The target is a ribbon-helix-helix domain-containing protein from Rhodospirillales.

Target sequence: MKQLISADSALRTRNVRIGDRRTSVRLEPAFWQVLERVAKKEGLTIHALCTKIDEWNEALSLTAAMRVFLLAYIWSGSIKYAVFAARTGNMPPAFQPRD

Starting nanobody, numbered sequentially along the chain: QVKLQQSGGGLVQPGGSLRLSCAASESISSTDPMGWYRQAPGNQRELVATILDERNIYYADSVKGRFTISRDNAKNTVYLQMNNLEPGDTAVYYCNLFQLSPSLEVTDYWGQGTQVTVSS

Here is the predicted structure of the unmutated complex.
Amino acid sequence: MKQLISADSALRTRNVRIGDRRTSVRLEPAFWQVLERVAKKEGLTIHALCTKIDEWNEALSLTAAMRVFLLAYIWSGSIKYAVFAARTGNMPPAFQPRD
Amino acid sequence: QVKLQQSGGGLVQPGGSLRLSCAASESISSTDPMGWYRQAPGNQRELVATILDERNIYYADSVKGRFTISRDNAKNTVYLQMNNLEPGDTAVYYCNLFQLSPSLEVTDYWGQGTQVTVSS
């Protein structure tokens, strides 16, 4: 049986700066870990990356945009595709291995 | 500043076809995504199709198999061939050019909009 953990205990809250304001963001630890690695790869602080994600996003909550961005980035390996996903909520075409 | 000039569109019966064009005023990198959005009255603007780069083309599920997006880089023009049109395709269609700077700033350019009406 898979261990059940409440949603509150599974999330980690961190303060991030979005532009000139600070906000609390609650994400699963795995998303924080991926966000840190992606920010490092792009030469940004987490604060700068979150600010960019917020600026690109037109319709999603900040946390939803962050999750979609990270999913697309890891899937495609492309910042451009990840920005497309964060803006539109749509996944770029996936690389599909033959067979 | 890039300007996008749209042409095409109009009134067509169900099952008919139309071709939309969108010409950019300047030379555009083949890696800058260009595409089409549409907005029907009372609805939010929705993505229809995008050429993200030469090998990656996105289509919304509602138009896949019926619409084809293409780009002529020599003419800085993107096209939307719309076949087997349905009343649900009635909307104003907007061309979009999306540019991402090295500092990760997004700039959008939008065409003026082209009405497509599929009469029942």

The structures and binding effects described here are all computed rather than measured, and the predictions could be wrong.

The first step is arginine in place of Asp108, in CDR3 of the binder. In the starting design, the reference for now, Asp108 forms a salt bridge with the target's Arg87 but also sits close to Glu58, which carries the same negative charge. The change to arginine is predicted to help binding, and Arg108 is carried forward. The new side chain forms a salt bridge with Glu58 and hydrogen bonds to the backbone of Glu55 and Trp56. The likely reason is charge: a repulsion gives way to an attraction. The whole pose also shifts, however. Thr31 now packs against Lys80, Pro33 moves from Lys80 to Phe84, and Tyr37 gains a hydrogen bond to Glu58, while Leu47 leaves Phe84 and Tyr58 loses its hydrogen bond to Asn90. Some of the gain may come from these changes.

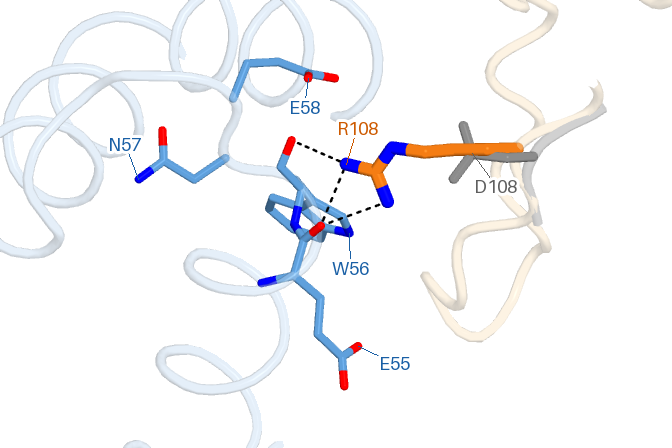
Arginine in place of Asp108, with the old side chain in gray, the new one in orange and the target's Glu55, Trp56, Asn57 and Glu58 in blue, the old binder laid onto the new pose. Throughout, dashed lines are the polar contacts of just the one model drawn; the text goes by what most predictions agree on, which may be fewer bonds.

The next step puts valine in place of Leu52, in CDR2. Leu52 lies against Tyr81 and Phe84, both on a target helix. With valine here, the overall complex is predicted to be far more loosely bound, so the reference keeps Leu52. Val52 holds no lasting contact with the target, and the binder's Thr31 also loses its packing on Lys80. Valine is as greasy as leucine but shorter, so the probable fault is reach: the smaller side chain no longer fills the space beside the two aromatic rings.

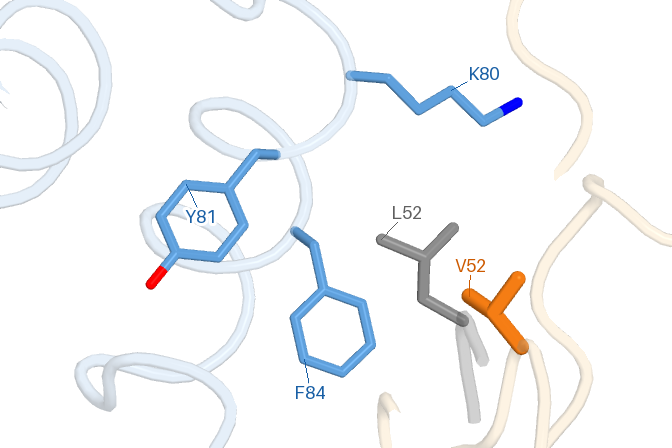
Valine in place of Leu52, shown with the target's Lys80, Tyr81 and Phe84.

Phenylalanine in place of Leu104 is the following step, in CDR3. Leu104 packs among Lys52, Trp56 and Ile79 of the target, and its backbone hydrogen-bonds to Trp56. Summary line: phenylalanine in place of Leu104 and predicted binding to the target. Direction: downward. The reference stays as it was. Phe104 keeps every one of those contacts and adds Leu44, so the local picture does not explain the loss. One change elsewhere is that the binder's Asp32 gives up a salt bridge with Lys80. A larger ring may fit this spot less comfortably, but that is only an inference.

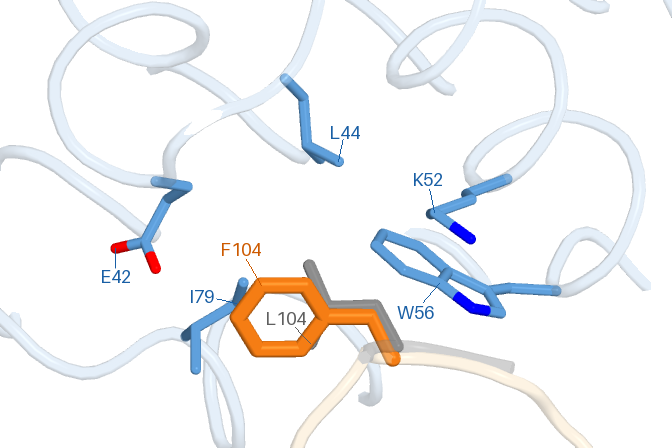
Phenylalanine in place of Leu104, shown with the target's Glu42, Leu44, Lys52, Trp56 and Ile79.

The same position is then tried with valine in place of Leu104. The residue being replaced is again the leucine that packs on Lys52, Trp56 and Ile79 and bonds to Trp56 through its backbone. Valine is predicted to make binding much weaker, and Leu104 stays. The model does not place this variant with any confidence, so there are no new contacts to compare and the contacts cannot explain the drop. Valine is smaller than leucine, and a poorly filled pocket is a reasonable guess.

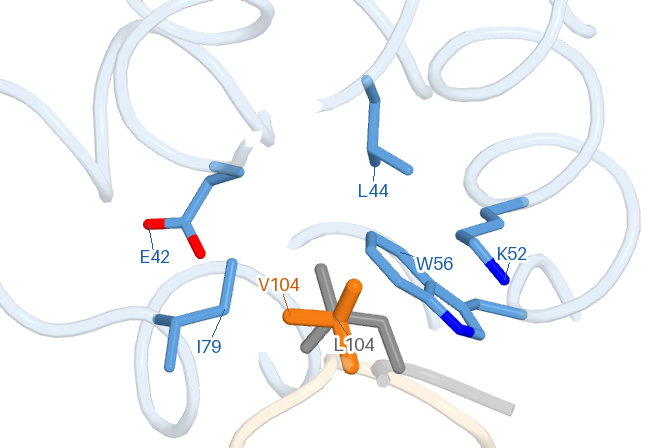
Valine in place of Leu104, shown with the target's Glu42, Leu44, Lys52, Trp56 and Ile79.

Attention moves to CDR2 with lysine in place of Tyr58. In the reference, Tyr58 packs on Thr88, near the end of a target helix. The change is predicted to be roughly neutral for binding, and the reference keeps tyrosine. Lys58 still packs on Thr88 and also reaches Asn90 in the loop beyond. Swapping an aromatic ring for a flexible, charged chain costs little here, which suggests that the contact with Thr88 does not depend on aromatic character.

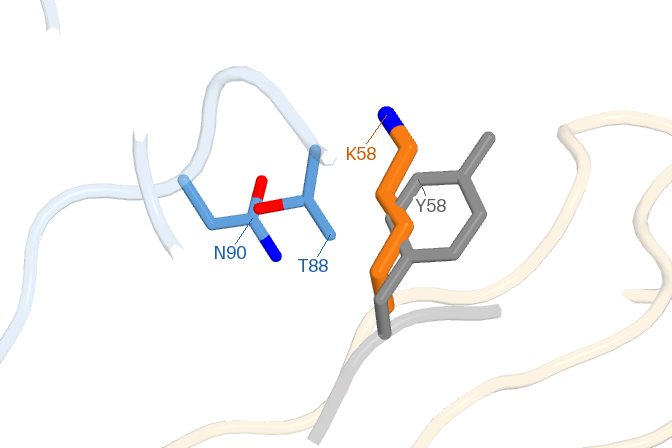
Lysine in place of Tyr58, shown with the target's Thr88 and Asn90.

Next comes serine in place of Pro33, in CDR1. Pro33 packs on the target's Phe84 and makes no polar contact. With serine at this position, the overall complex is predicted to be more tightly bound, and Ser33 joins Arg108 in the reference. Ser33 stays against Phe84 and adds a hydrogen bond to Arg87. Nearby, the backbone of Ser30 now bonds to Lys80 and Leu52 packs on Lys80, though Asp32 loses its salt bridge with that same lysine. The hydroxyl group, which proline lacks, probably accounts for part of the gain by giving Arg87 a polar partner.

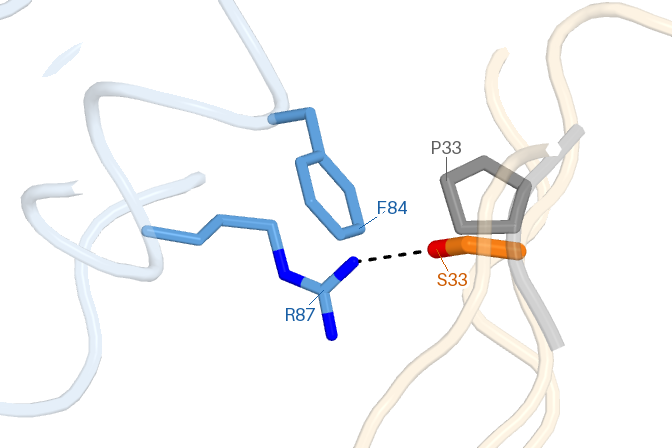
Serine in place of Pro33, shown with the target's Phe84 and Arg87.

The step after that is glutamate in place of Phe98, in CDR3. Phe98 packs on Trp56, Val83 and Arg87 of the target. Summary line: glutamate in place of Phe98 and predicted binding to the target. Direction: steeply downward. The reference keeps Phe98. Glu98 does form a salt bridge with Arg87, but its packing on Trp56 and Val83 is gone. The pose shifts as well: Ser33 leaves Phe84 for a hydrogen bond to Lys80, and the backbone bond to Lys80 passes from Ser30 to Thr31 and Leu52. A single charge pair apparently does not repay the loss of a large hydrophobic ring.

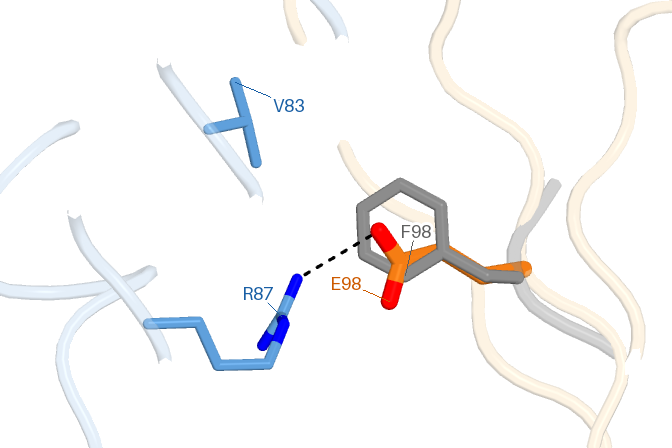
Glutamate in place of Phe98, shown with the target's Val83 and Arg87, the old binder laid onto the new pose.

Back in CDR1, the substitution is glycine in place of Thr31. Thr31 packs on the target's Lys80. Glycine is predicted to make binding no different, or nearly so, and the reference is unchanged. With no side chain, Gly31 is left with only a marginal contact to Lys80, while Arg55 of the binder picks up a hydrogen bond to Tyr81. The threonine side chain therefore seems to contribute little, although the new bond from Arg55 may hide a small loss.

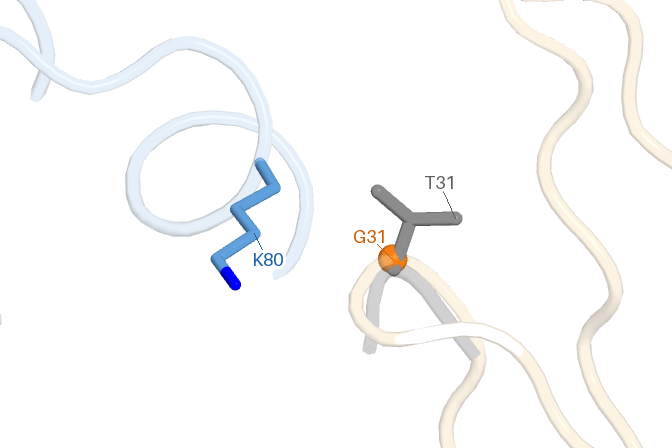
Glycine in place of Thr31, shown with the target's Lys80.

Arg55 is itself the subject of the next step, lysine in place of Arg55, in CDR2. In the reference, Arg55 packs on Pro93, in a target loop. The change is predicted to be close to neutral for binding, and arginine is kept. Lys55 packs on the same proline. Both side chains are long and positively charged, so this conservative exchange plausibly preserves whatever the position offers. It does not show whether the charge itself matters.

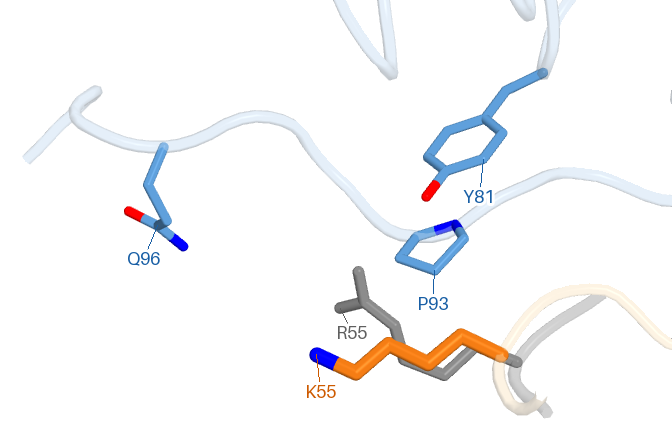
Lysine in place of Arg55, shown with the target's Tyr81, Pro93 and Gln96.

In CDR3, glutamate in place of Ser103 follows. Ser103 touches the target through its backbone, which hydrogen-bonds to Lys52. With glutamate here, the overall complex is predicted to be about as tightly bound as before, and the reference keeps serine. The backbone bond to Lys52 survives, and the new side chain makes no contact of its own. That fits the result: the useful interaction does not come from the side chain. An acid placed in the neighborhood of a lysine does not guarantee a salt bridge.

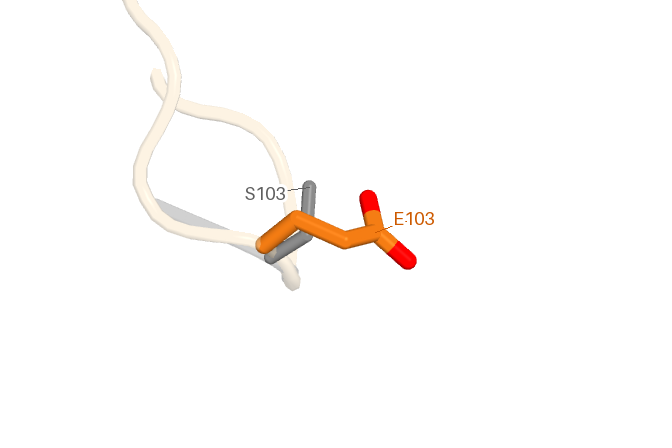
Glutamate in place of Ser103, with no target residue close enough to be drawn.

Position 58 returns with tryptophan in place of Tyr58. As before, the tyrosine packs on Thr88. Summary line: tryptophan in place of Tyr58 and predicted binding to the target. Direction: essentially none. The reference keeps Tyr58. Trp58 packs on Phe84, Thr88 and Asn90, and its side chain hydrogen-bonds to the backbone of Thr88. These extra contacts bring no clear predicted benefit. The contacts alone do not say why, but a longer list of neighbors is evidently not the same as tighter binding.

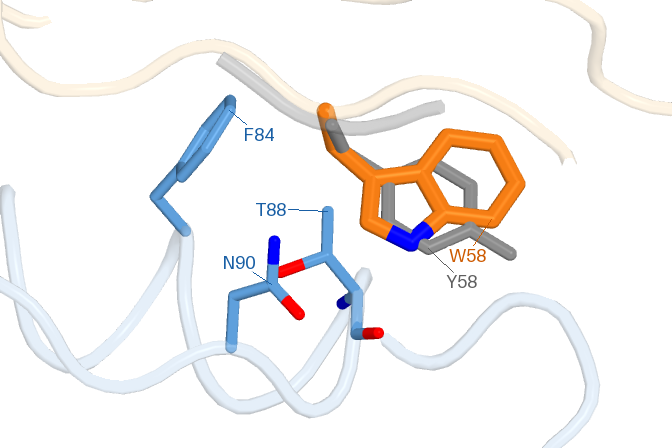
Tryptophan in place of Tyr58, shown with the target's Phe84, Thr88 and Asn90.

The next step is phenylalanine in place of Leu100, in CDR3. Leu100 packs on Trp56 and Val83, two hydrophobic residues on the target's helices. Phenylalanine is predicted to make binding weaker, and Leu100 stays in the reference. Phe100 packs on the same two residues, so its own contacts do not account for the loss. Elsewhere, Val106 of the binder no longer packs on Glu55. The bulkier ring may be disturbing its surroundings, though this is an inference from size alone.

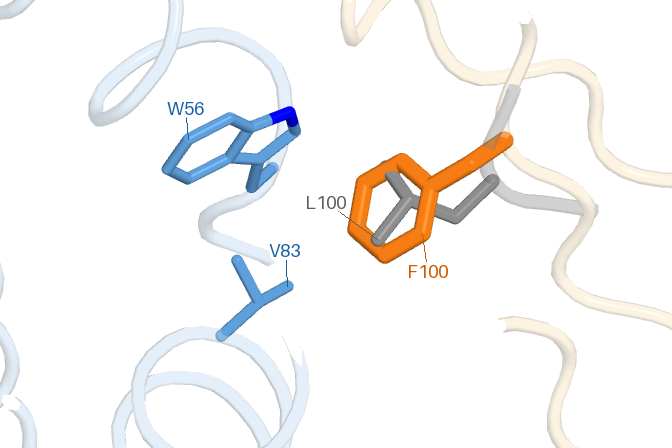
Phenylalanine in place of Leu100, shown with the target's Trp56 and Val83.

CDR1 is revisited with aspartate in place of Thr31, the residue that packs on Lys80. The change is predicted to be about neutral for binding, and threonine is kept. Asp31 forms a salt bridge with Lys80, as opposite charges would suggest, yet the overall prediction hardly moves. One plausible reading is that drawing both charged groups away from water costs about as much as the pairing returns. Together with the glycine result, this marks position 31 as tolerant.

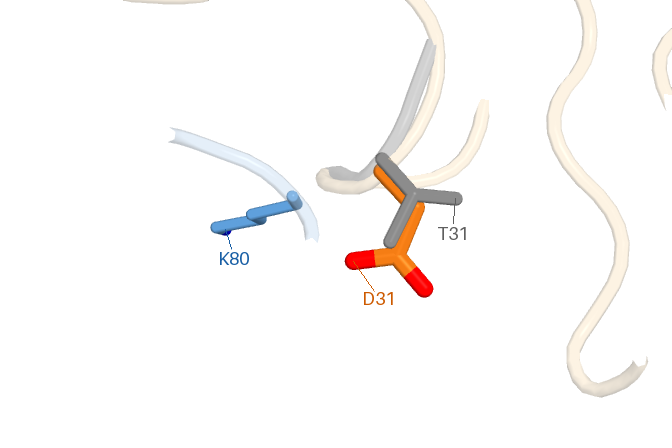
Aspartate in place of Thr31, shown with the target's Lys80.

The next step replaces a residue carried forward earlier: valine in place of Arg108, in CDR3. Arg108 forms a salt bridge with Glu58 and hydrogen bonds to the backbone of Glu55 and Trp56. With valine, the overall complex is predicted to be much more loosely bound, so Arg108 remains. Val108 keeps no stable contact with the target. Nearby, Leu100 leaves Trp56, Leu104 loses its backbone bond there, and Val106 leaves Glu55. Valine has neither the charge nor the polar groups to replace what arginine does, which probably explains much of the drop.

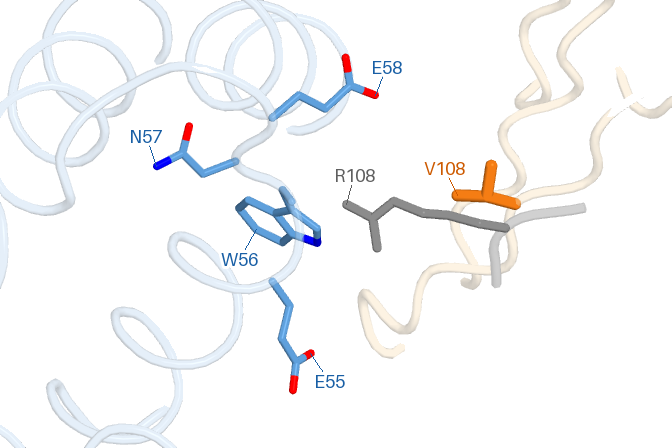
Valine in place of Arg108, shown with the target's Glu55, Trp56, Asn57 and Glu58.

Phenylalanine in place of Tyr58 is the following step, back in CDR2. The tyrosine packs on Thr88, and phenylalanine differs from it only in lacking the hydroxyl group. Summary line: phenylalanine in place of Tyr58 and predicted binding to the target. Direction: roughly none. The reference is unchanged. Phe58 packs on Phe84, Thr88 and Asn90. The hydroxyl seems dispensable, which agrees with the reference pose, where it makes no hydrogen bond to the target.

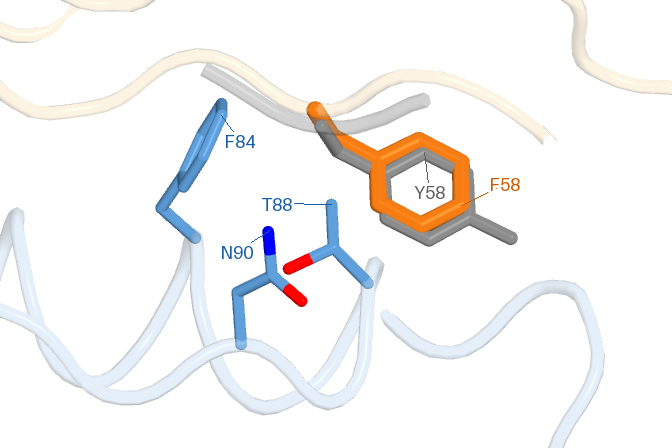
Phenylalanine in place of Tyr58, shown with the target's Phe84, Thr88 and Asn90.

Position 108 is then tested with glutamate in place of Arg108, which removes the salt bridge with Glu58 and the side-chain bonds to the backbone of Glu55 and Trp56. Glutamate is predicted to make binding much weaker, and the reference keeps arginine. Glu108 pairs with Arg87 instead, and the pose shifts: Ser33 leaves Phe84, the backbone of Thr31 and Leu52 bonds to Lys80 in place of Ser30, and Asn56 packs on Pro93. A negative charge is probably a poor match for a patch that holds Glu55 and Glu58, even with Arg87 within reach.

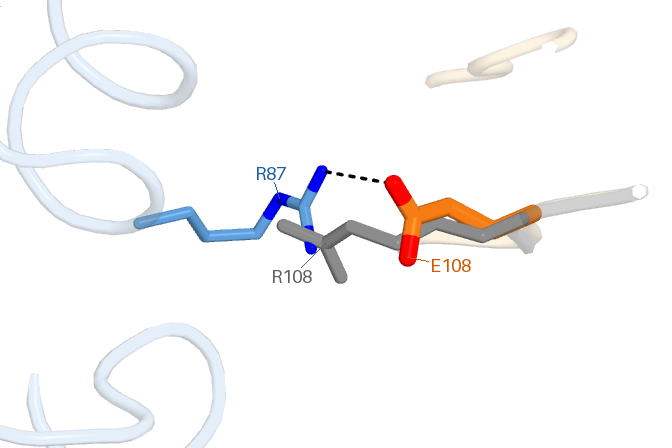
Glutamate in place of Arg108, shown with the target's Arg87, the old binder laid onto the new pose.

In CDR2, the substitution is now isoleucine in place of Asp53. Asp53 both hydrogen-bonds to Tyr81 and packs on it. The change is predicted to hurt binding, and aspartate stays. Ile53 still packs on Tyr81 but cannot make the hydrogen bond, and Ser33 also loses its packing on Phe84. The missing polar interaction is the likeliest reason, since contact with the tyrosine is otherwise retained.

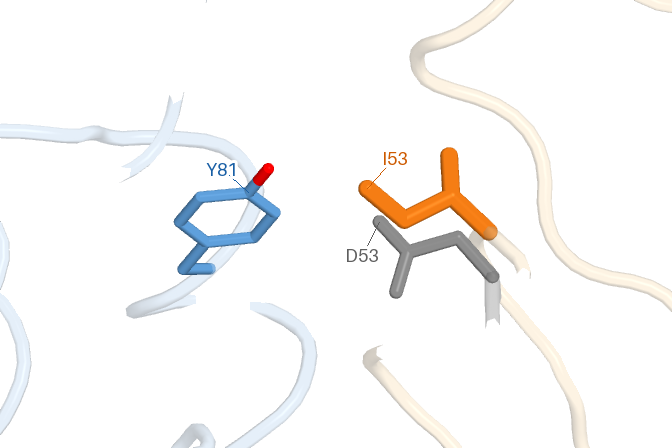
Isoleucine in place of Asp53, shown with the target's Tyr81.

The last step is alanine in place of Tyr58, which cuts the side chain that packs on Thr88 down to a single methyl group. With alanine, the overall complex is predicted to be about as tightly bound, and the reference keeps tyrosine. Ala58 packs on Phe84 and Thr88, and Thr50 of the binder gains a hydrogen bond to Arg87. That new bond may offset the lost bulk. Either way, a large side chain does not appear to be required at this position.

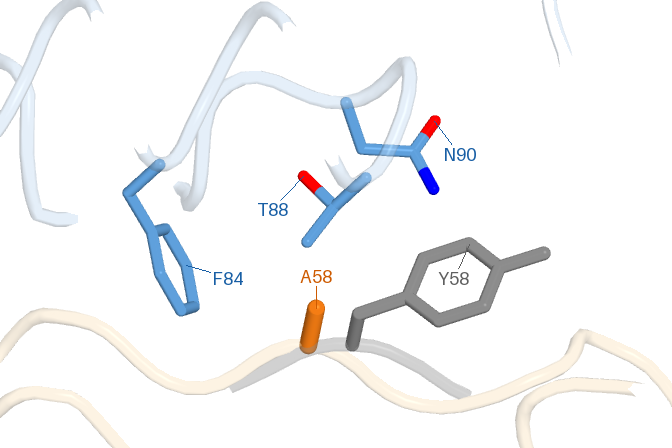
Alanine in place of Tyr58, shown with the target's Phe84, Thr88 and Asn90.

The best design overall is therefore the reference reached with serine at position 33 and arginine at position 108, its only two differences from the start. It is predicted to bind far better than the starting nanobody, although its modelled interface deserves only moderate confidence.

Final design: QVKLQQSGGGLVQPGGSLRLSCAASESISSTDSMGWYRQAPGNQRELVATILDERNIYYADSVKGRFTISRDNAKNTVYLQMNNLEPGDTAVYYCNLFQLSPSLEVTRYWGQGTQVTVSS

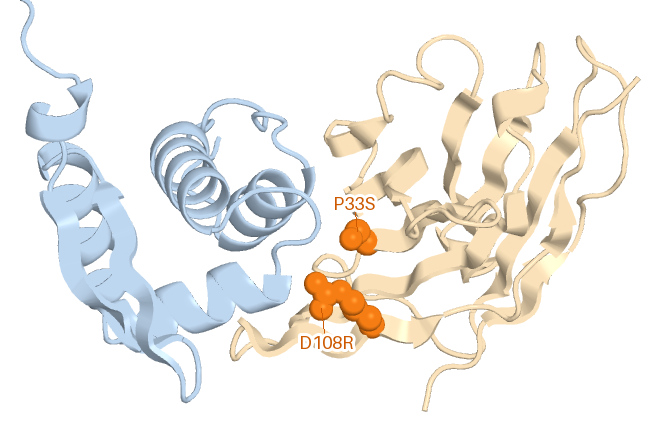
The whole final complex, with the target in pale blue, the binder in pale orange and the side chains that differ from the start as orange spheres.

Taken together, the predictions favor a binder that sets a hydrophobic core against the target's helices and frames it with a few well-matched polar contacts. The core comes from Leu52, Phe98, Leu100 and Leu104, which meet Tyr81, Phe84, Trp56, Val83 and Ile79. Leucine is the best choice tried at 52, 100 and 104. Valine is much worse at 52 and 104, and phenylalanine is worse at 100 and 104, so shape seems to matter as well as greasiness. At 98 the predictions favor the aromatic ring over glutamate, but no other hydrophobic residue is tested there.

Position 108 wants a positive charge beside Glu55 and Glu58. Arginine is favored over aspartate, glutamate and valine, though the pose shifts that come with both acids leave some doubt about how much is due to charge alone. Position 33 favors a small polar residue that can stay against Phe84 and bond to Arg87, and position 53 favors aspartate, which can bond to Tyr81.

Positions 31, 55, 58 and 103 tolerate the changes tried, so they are sensible places to adjust other properties of the binder. What the predictions advise against is trading core packing for a lone salt bridge, putting an acid at 108, shortening the leucines at 52 and 104, or counting added contacts as added affinity.